A binder to benzil reductase ((S)-benzoin forming) from Pseudomonadota faced a chemically mixed site, where leucines and methionines lay among charged side chains and loops with exposed backbone. Covering the nonpolar surface meant also displacing water from its polar neighbours. An 85-residue minibinder was varied against this site, and each mutant was compared with the parent, the best design up to that point. All structures and binding outcomes were computed, and none was measured.

Target sequence: MNQISEVFVITGCSRGVGAALFQLAQQPGRALLGMARQVSAELKTIPTSADASVEAWTVDLSDAAGIAKRMRDWLLRDRHVSALRWVLINNAALLEAPGDLATQTSEQISAVLRVGVEAPMLLASAMLSARDVLSSQGCAPRVQIMNVSSGLGRRAMAGTATYCAAKAGLDHFSRALALEEATKPEGARVVSIAPGVIDTDMQQQLRSASPDMFVAQQDFASLHASGRLATSEQTATQLLEWLQRADFGTEVVCDIRTQ

Starting binder: GLITEDQSQAFIAEMAARGVDVEPLQLESEQHGLLLEFISAADDSDDDDIDEEFRERLFALARRSEAELRREMARARREARARRQ

In silico complex, binder last:
């Protein structure tokens, strides 16, 4: 049977963890929708066929209302409505240059919140709205929502106030949504998960620019030597495995480093 | 963050058994771990969003965080040595 059984929507899929999530999620039986400001051909690892669909939109989630409506229409296409599971991974984020809040413009602050908080809310609302249409017809999918958060949503750091607010807002939004959905017979399961520290090109650039920057950080060398510093691909694998857990959504605000 | 909870607690417990009250470097270690998480998120951003000013400010923040951690560790070592003598 050539059929789409699962639908994945993944934001922030242009590089790093988001690209790895998008690429690793591609398999027969799935329709994937990626959203990023830059989309490359390398994001597609399998061809579109009767039982697999890979689509990526070049969009800017700082203005997400129209994008959310377009995604709702996409979810309700005939080939997606028989899917047993819909997954939304809100991974897109915008960071402004760190420093005193007084040095940030209103446009910078607003964009961080629009991409990191408003867009996840709009996309979640649109997916749940589409789910409700199908539920009224007797054939709704199970829904999972994974919001990619940060330790900065749980502990504050000077110089990053807007990003901290965005991640804390995302965490608390996730808690409220989970409570609401728990009142429903087949309500969506929601997590807001911190992916930890990832060994990235930016981390390597910082080490190279100041070789003794991590001299007092003997534990960073221990983390690297022990293999505890994950790559983007390893982090993405762990996040996708989290979606398979029977207890997904039991603990809403969580950290990949804890079980 | 940077060190395991077990490693931090073991160090603190050893110093306490010797009558040394080590200031909780754990808070500064957690702050450096948060910095590394922020750096991870920056790498996932589009190149157009991470300009020269962003990098300069990020490196400045990283240097401050490292310098603060080194000062706290050095102070804790001096205090631990003084109390043992």
């Amino acid at each position: 049977m050539n059929q789409i059984s699962e639908v994945f929507v993944i934001t922030g899929c242009s590089r790093g963890v988001g690209a790895a999530l998008f690429q690793l999620a591609q398999q027969p039986g799935r329709a994937l929708l990626g959203m990023a400001r830059q989309v490359s051909a390398e994001l597609k690892t399998i061809p579109t066929s009767a039982d697999a669909s890979v689509e990526a939109w070049t969009v800017d989630l700082s203005d997400a209302a129209g994008i959310a409506k377009r995604m709702r229409d996409w979810l309700l296409r005939d080939r997606h409505v028989s899917a047993l599971r819909w997954v939304l991974i809100n991974n897109a984020a915008l960071l402004e240059a760190p420093g005193d809040l007084a040095t940030q413009t209103s446009e910078q602050i607003s964009a961080v919140l629009r991409v990191g908080v408003e867009a996840p809310m709009l996309l979640a609302s649109a997916m749940l709205s589409a789910r409700d249409v199908l539920s009224s017809q007797g054939c709704a999918p199970r829904v999972q929502i994974m919001n990619v958060s940060s330790g900065l949503g749980r502990r504050a750091m000077a110089g990053t106030a807007t990003y901290c607010a965005a991640k804390a807002g995302l965490d608390h939004f996730s808690r409220a949504l989970a409570l609401e959905e728990a009142t429903k017979p087949e309500g969506a399961r929601v997590v807001s998960i911190a992916p930890g520290v990832i060994d990235t090109d930016m981390q390597q650039q910082l080490r190279s620019a100041s070789p003794d920057m991590f001299v007092a950080q003997q534990d960073f060398a221990s983390l690297h030597a022990s293999g505890r510093l994950a790559t983007s691909e390893q982090t993405a694998t762990q996040l996708l495995e989290w979606l398979q857990r029977a207890d997904f959504g039991t603990e809403v605000v969580c950290d990949i480093r804890t079980q | 963050g940077l060190i395991t909870e077990d490693q931090s607690q073991a160090f603190i417990a050893e110093m306490a058994a010797r009558g040394v009250d080590v200031e909780p470097l754990q808070l500064e270690s957690e702050q450096h771990g948060l910095l590394l998480e922020f750096i991870s998120a920056a790498d996932d951003s589009d190149d157009d969003d991470i300009d020269e000013e962003f990098r300069e400010r990020l490196f400045a923040l990283a240097r401050r965080s490292e310098a603060e951690l080194r000062r706290e560790m050095a102070r804790a070592r001096r205090e631990a040595r003084a109390r043992r003598q």

The first mutant combined L to V at position 34, S to Y at position 40 and S to E at position 45. In the binder's second helix, L34 lay against target G151, L152, R155 and M157, and S40 hydrogen-bonded to target I198 and Q203; loop residue S45 only grazed the enzyme. Binding was predicted to weaken greatly, and no reliable pose emerged. Tyrosine may have crowded the serine's site, although no substitution was isolated.

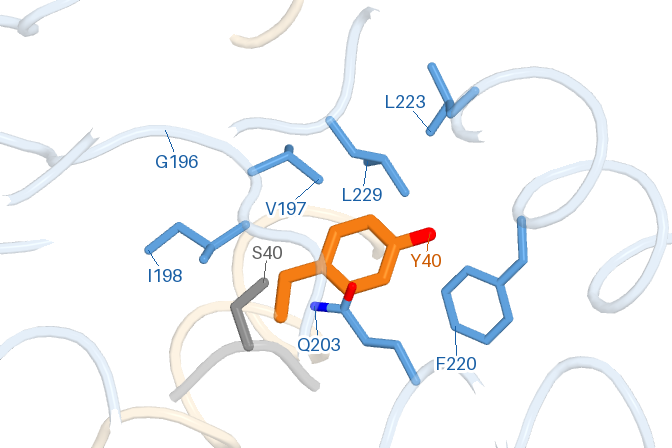
S to Y at position 40 near target V197, I198 and Q203, with the old side chain gray, the new one orange and target residues blue. Dashes in these pictures mark polar contacts in a single prediction; the text counts only contacts that most of the models share.

Substituting D to R at position 47 altered a loop residue salt-bridged to target R15. The mutant was inferior by the score. Arginine paired with target E96, but binder D46 lost its bond to target S14, and binder D49 its contacts with target R37 and L94. Reversing the charge probably unsettled this acidic loop.

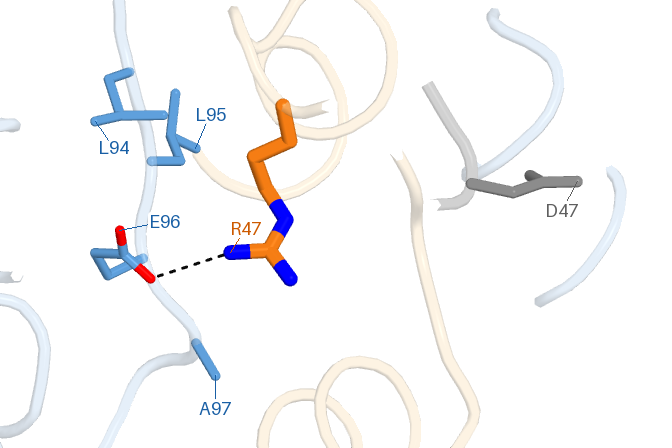
D to R at position 47 near target L95 and E96, with the old binder overlaid on the new pose.

E to Y at position 37 replaced a second-helix glutamate that bonded to the backbone of target G151 and paired with target R257. The substitution was predicted to weaken binding severely. No credible complex formed, suggesting that a bulky neutral ring could not replace the carboxylate.

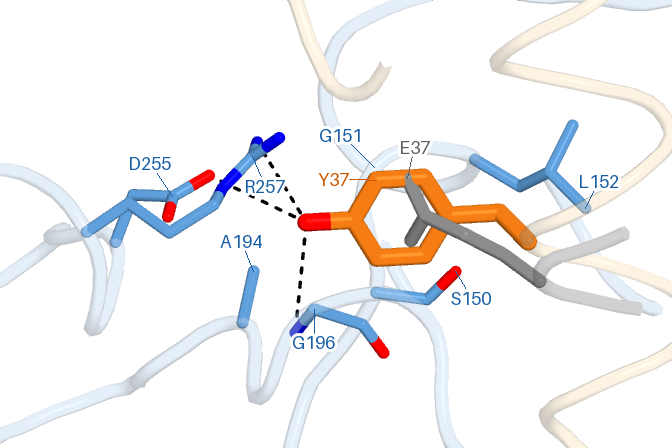
E to Y at position 37 near target G151 and R257.

Another mutant carried L to I at position 35, D to V at position 44 and D to E at position 49. These residues had contacted, respectively, target M157, G16 and V17, and R37 and L94. It was far inferior by the score and had no dependable pose. Valine could not reproduce the aspartate's hydrogen bond to the target V17 backbone, one possible cause among several.

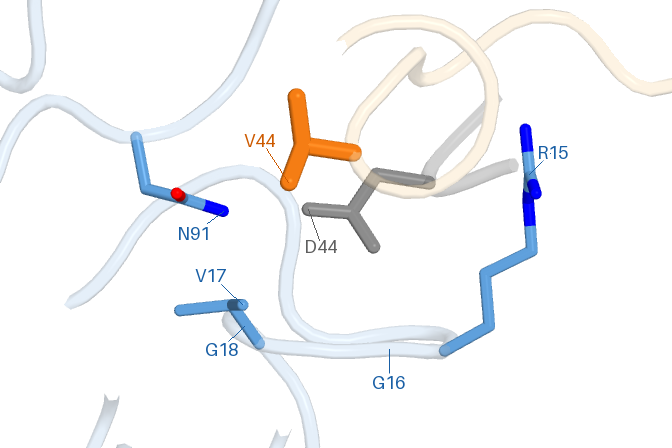
D to V at position 44 near target G16 and V17.

E to S at position 23 changed a second-helix residue with no steady target contact. Binding was predicted to strengthen greatly, and this mutant became the parent. Serine made no steady contact either. Binder E5 gained a salt bridge to target R257, but the contacts did not explain so large an effect.

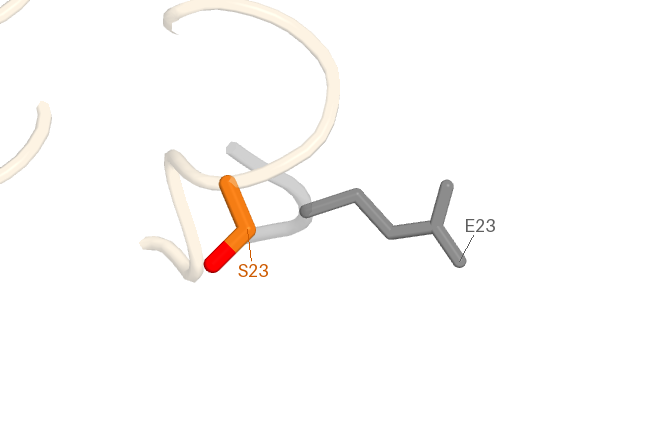
E to S at position 23, with no target residue close enough to draw.

Three aromatic residues were then exchanged: F to K at position 38, F to Y at position 54 and F to V at position 59. F38 occupied a pocket including target L95, L152, M157 and Y163; on the third helix, F54 covered target L95 through P98, and F59 met target Q205 and L206. The mutant was level by the score and was not kept. Lysine retained some packing, paired with target E96 and bonded to the G159 backbone. Tyrosine bonded to the target E96 backbone, while valine touched target M202 and L206. Polar gains plausibly offset lost packing.

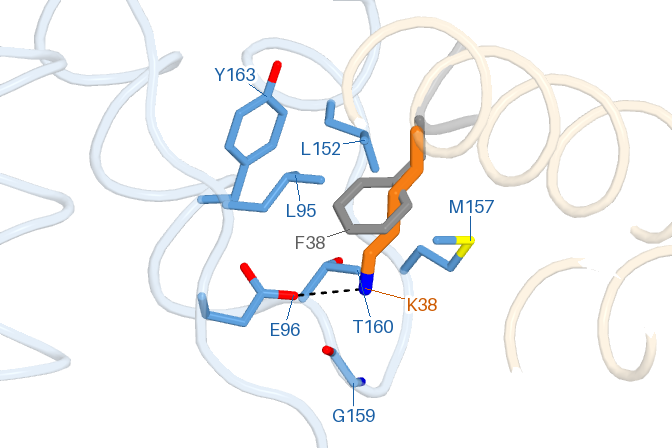
F to K at position 38 near target L95, E96, M157 and G159.

E to D at position 37 shortened the acid that contacted target G151 and R257. Predicted binding was essentially unchanged, and the parent stood. Aspartate lost the salt bridge but kept the G151 bond and added one to target S150, so that particular ion pair appeared replaceable.

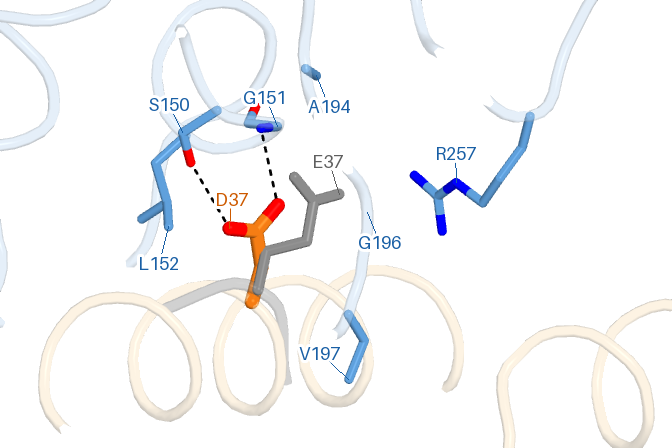
E to D at position 37 near target S150, G151 and R257.

D to N at position 44 neutralized the residue bonded to the target V17 backbone. The score did not distinguish this mutant from the parent, which was retained. Asparagine preserved the bond and lay against target G16, implying that hydrogen bonding mattered more here than charge.

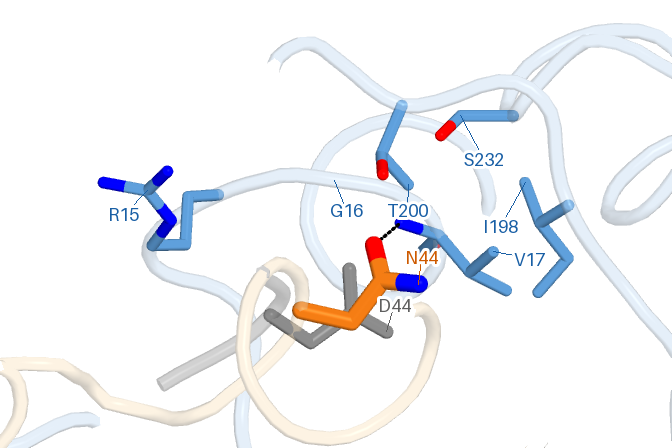
D to N at position 44 near target G16 and V17.

S to G at position 40 and A to G at position 42 accompanied L to F at position 61. The serine had bonded to target I198 and Q203, the alanine touched target M202, and the leucine touched target P98. Together they were predicted to weaken binding sharply. Phenylalanine added contact with target M157, but both glycines scarcely met the enzyme. Lost hydrogen bonds and a more flexible helix were likely contributors.

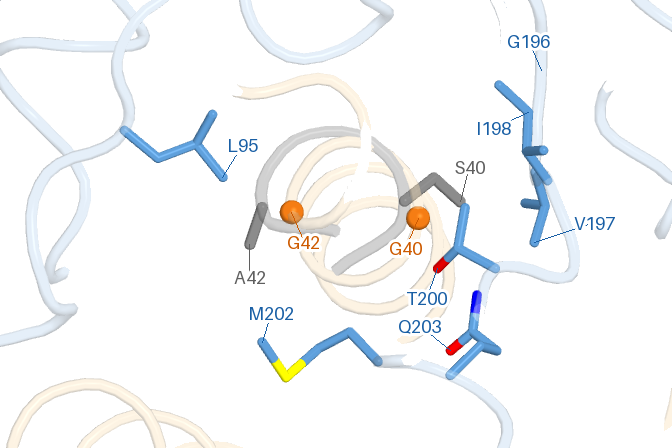
S to G at position 40 and A to G at position 42 near target I198, M202 and Q203.

The next mutant contained L to I at position 2, F to L at position 59 and L to R at position 61. Near the binder's amino terminus, L2 brushed target Q203, L206 and R207; F59 met target Q205 and L206, and L61 met target P98. This combination was superior by the score and became the parent. Isoleucine settled against the residues L2 had brushed, leucine added target M202, and arginine lay on target M157 while bonding to the A158 backbone. Closer packing and the new bond may both have helped, but the credit could not be divided.

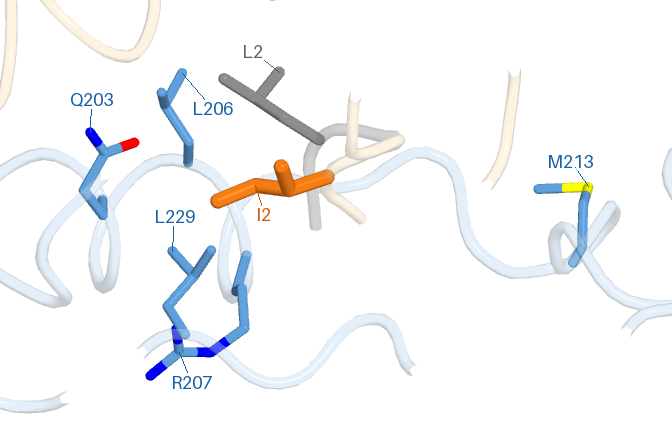
L to I at position 2 near target Q203, L206 and R207.

E to K at position 30, Q to A at position 31 and D to R at position 44 replaced partners of target R155 and the target A156 and V17 backbones, respectively. A large loss of binding was predicted, with no trustworthy pose. Lysine may have repelled R155, and arginine may have been too large beside V17.

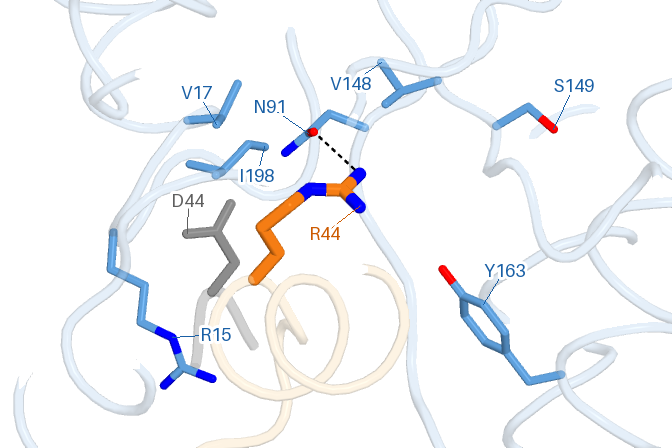
D to R at position 44 near target R15 and V17.

L to H at position 35, E to K at position 37 and D to E at position 47 were tested together. Leucine had covered target M157, glutamate engaged target G151 and R257, and aspartate now contacted target R37 and L94. By the score, the mutant was greatly inferior. It lacked a convincing pose, perhaps because lysine brought positive charge toward R257.

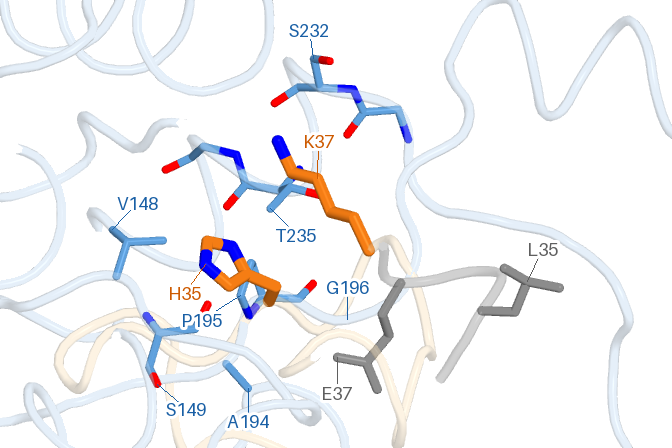
E to K at position 37 and L to H at position 35, overlaid on the parent's pose, near target A194, P195 and G196.

E to T at position 37 was joined by L to D at position 59 and A to K at position 62. Besides the partner of target G151 and R257, this changed two third-helix residues resting on target L206. Predicted binding weakened drastically, and placement was uncertain. Removing the carboxylate or putting charges against leucine could each have been responsible.

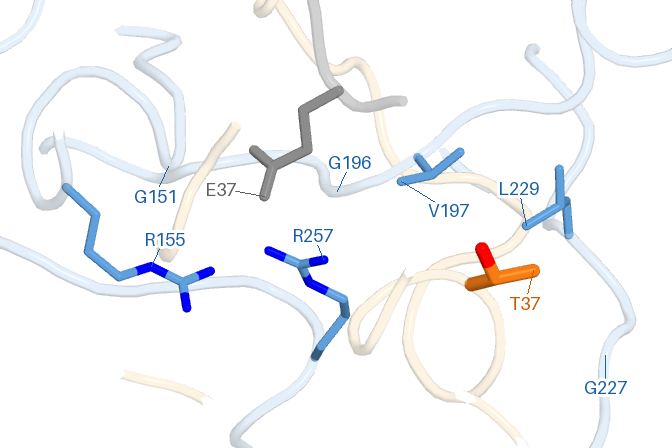
E to T at position 37, overlaid on the parent's pose, near target G151 and R257.

F to M at position 11, L to R at position 35 and L to F at position 59 altered contacts with target F220, M157 and the M202–L206 patch, respectively. The mutant proved far inferior by the score, without a secure pose. Earlier parents had accommodated F59, so suspicion fell more on the charge beside M157 or the lost first-helix ring.

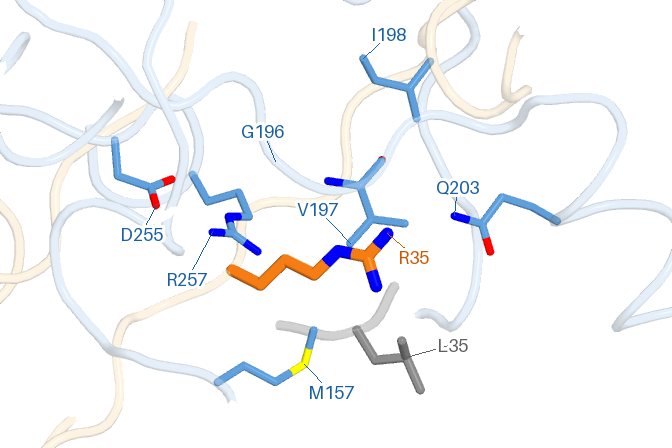
L to R at position 35, overlaid on the parent's pose, near target M157 and R257.

I to M at position 2, L to M at position 35 and L to F at position 36 exchanged nonpolar residues. Isoleucine had touched target Q203, L206 and R207, L35 target M157, and L36 target V197 and Q203. Binding was predicted to weaken substantially. Although M35 kept its partner and F36 added target L206, M2 retained only L206, and binder E5 and Q7 lost contacts. The binder's amino-terminal region may have been displaced.

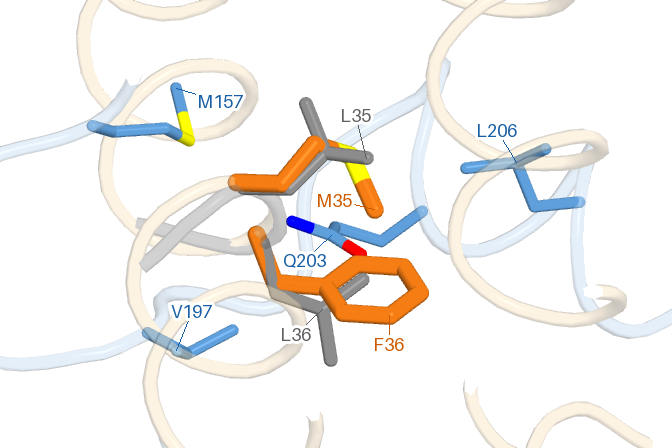
L to F at position 36 and L to M at position 35 near target M157, V197 and L206.

E to N at position 37 put an amide in place of the acid facing target G151 and R257. The result was far inferior by the score. Asparagine made only glancing contacts and lost both polar interactions. Because the similarly sized aspartate had been tolerated in an earlier parent, negative charge appeared to be the requirement.

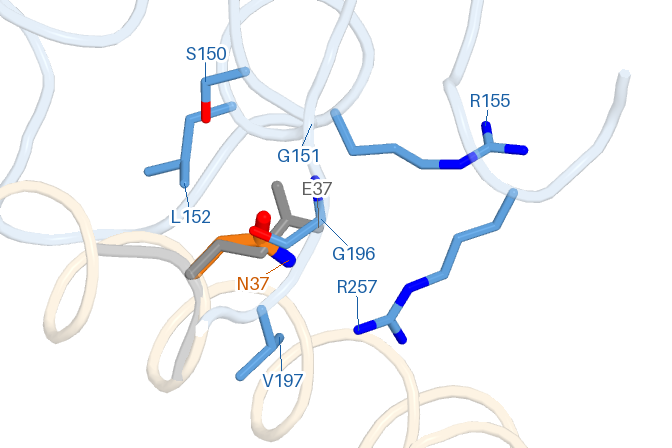
E to N at position 37 near target S150, G151 and R257.

L to E at position 34, S to K at position 40 and D to Q at position 47 changed residues that contacted, respectively, the target L152–M157 patch, I198 and Q203, and R37 and L94. The set was predicted to weaken binding greatly. Glutamate paired with target R155 but left M157, lysine touched only target V197, and glutamine traded its predecessor's salt bridge for a bond to the target L95 backbone. The new polar contacts apparently did not repay the losses.

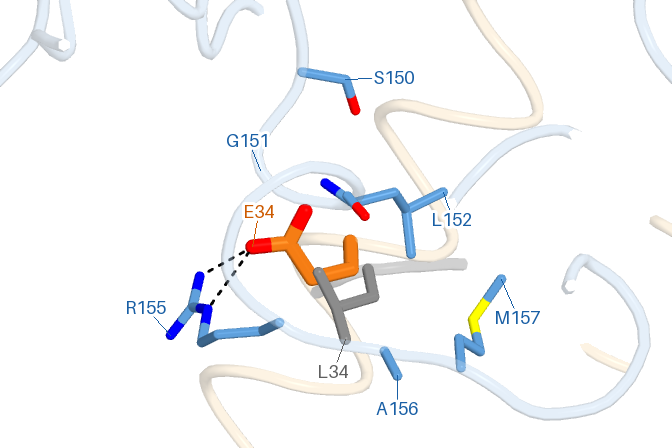
L to E at position 34 near target L152, R155 and M157.

The best design thus carried S23, I2, L59 and R61. It was far superior to the start by the score, and its interface was predicted with confidence.

Final binder: GIITEDQSQAFIAEMAARGVDVSPLQLESEQHGLLLEFISAADDSDDDDIDEEFRERLLARARRSEAELRREMARARREARARRQ

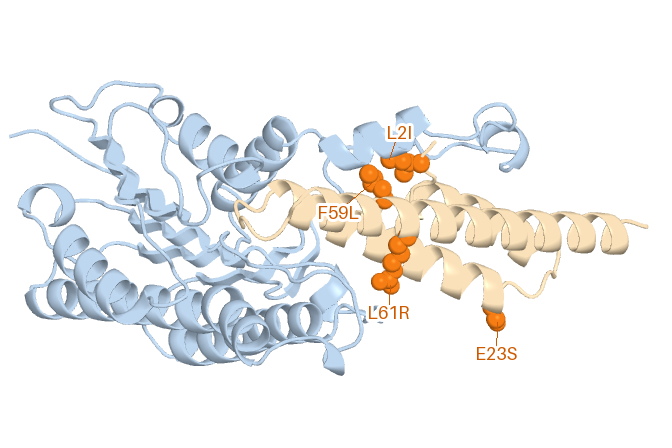
The final complex, with the target pale blue, the binder pale orange and side chains differing from the start as orange spheres.

The predictions favored an interface centred on the binder's second helix. Position 37 needed an acid, glutamate or aspartate, beside target G151. Position 44 accepted aspartate or asparagine against the target V17 backbone, and position 47 preferred aspartate to arginine. Evidence from combined substitutions, which was less certain, favored a small hydroxyl at 40 and leucines at 34, 35 and 36. It also supported isoleucine at 2 and leucine at 59 against target L206, with arginine at 61 reaching the target A158 backbone. Phenylalanine filled the pocket at 38, although lysine was tolerated in one combination, and serine outperformed glutamate at 23 for reasons that remained unclear. The predictions argued against neutral or basic residues at 37, bulk or glycine at 40, and replacing the nonpolar contacts at 34, 35 and 59 with charged side chains.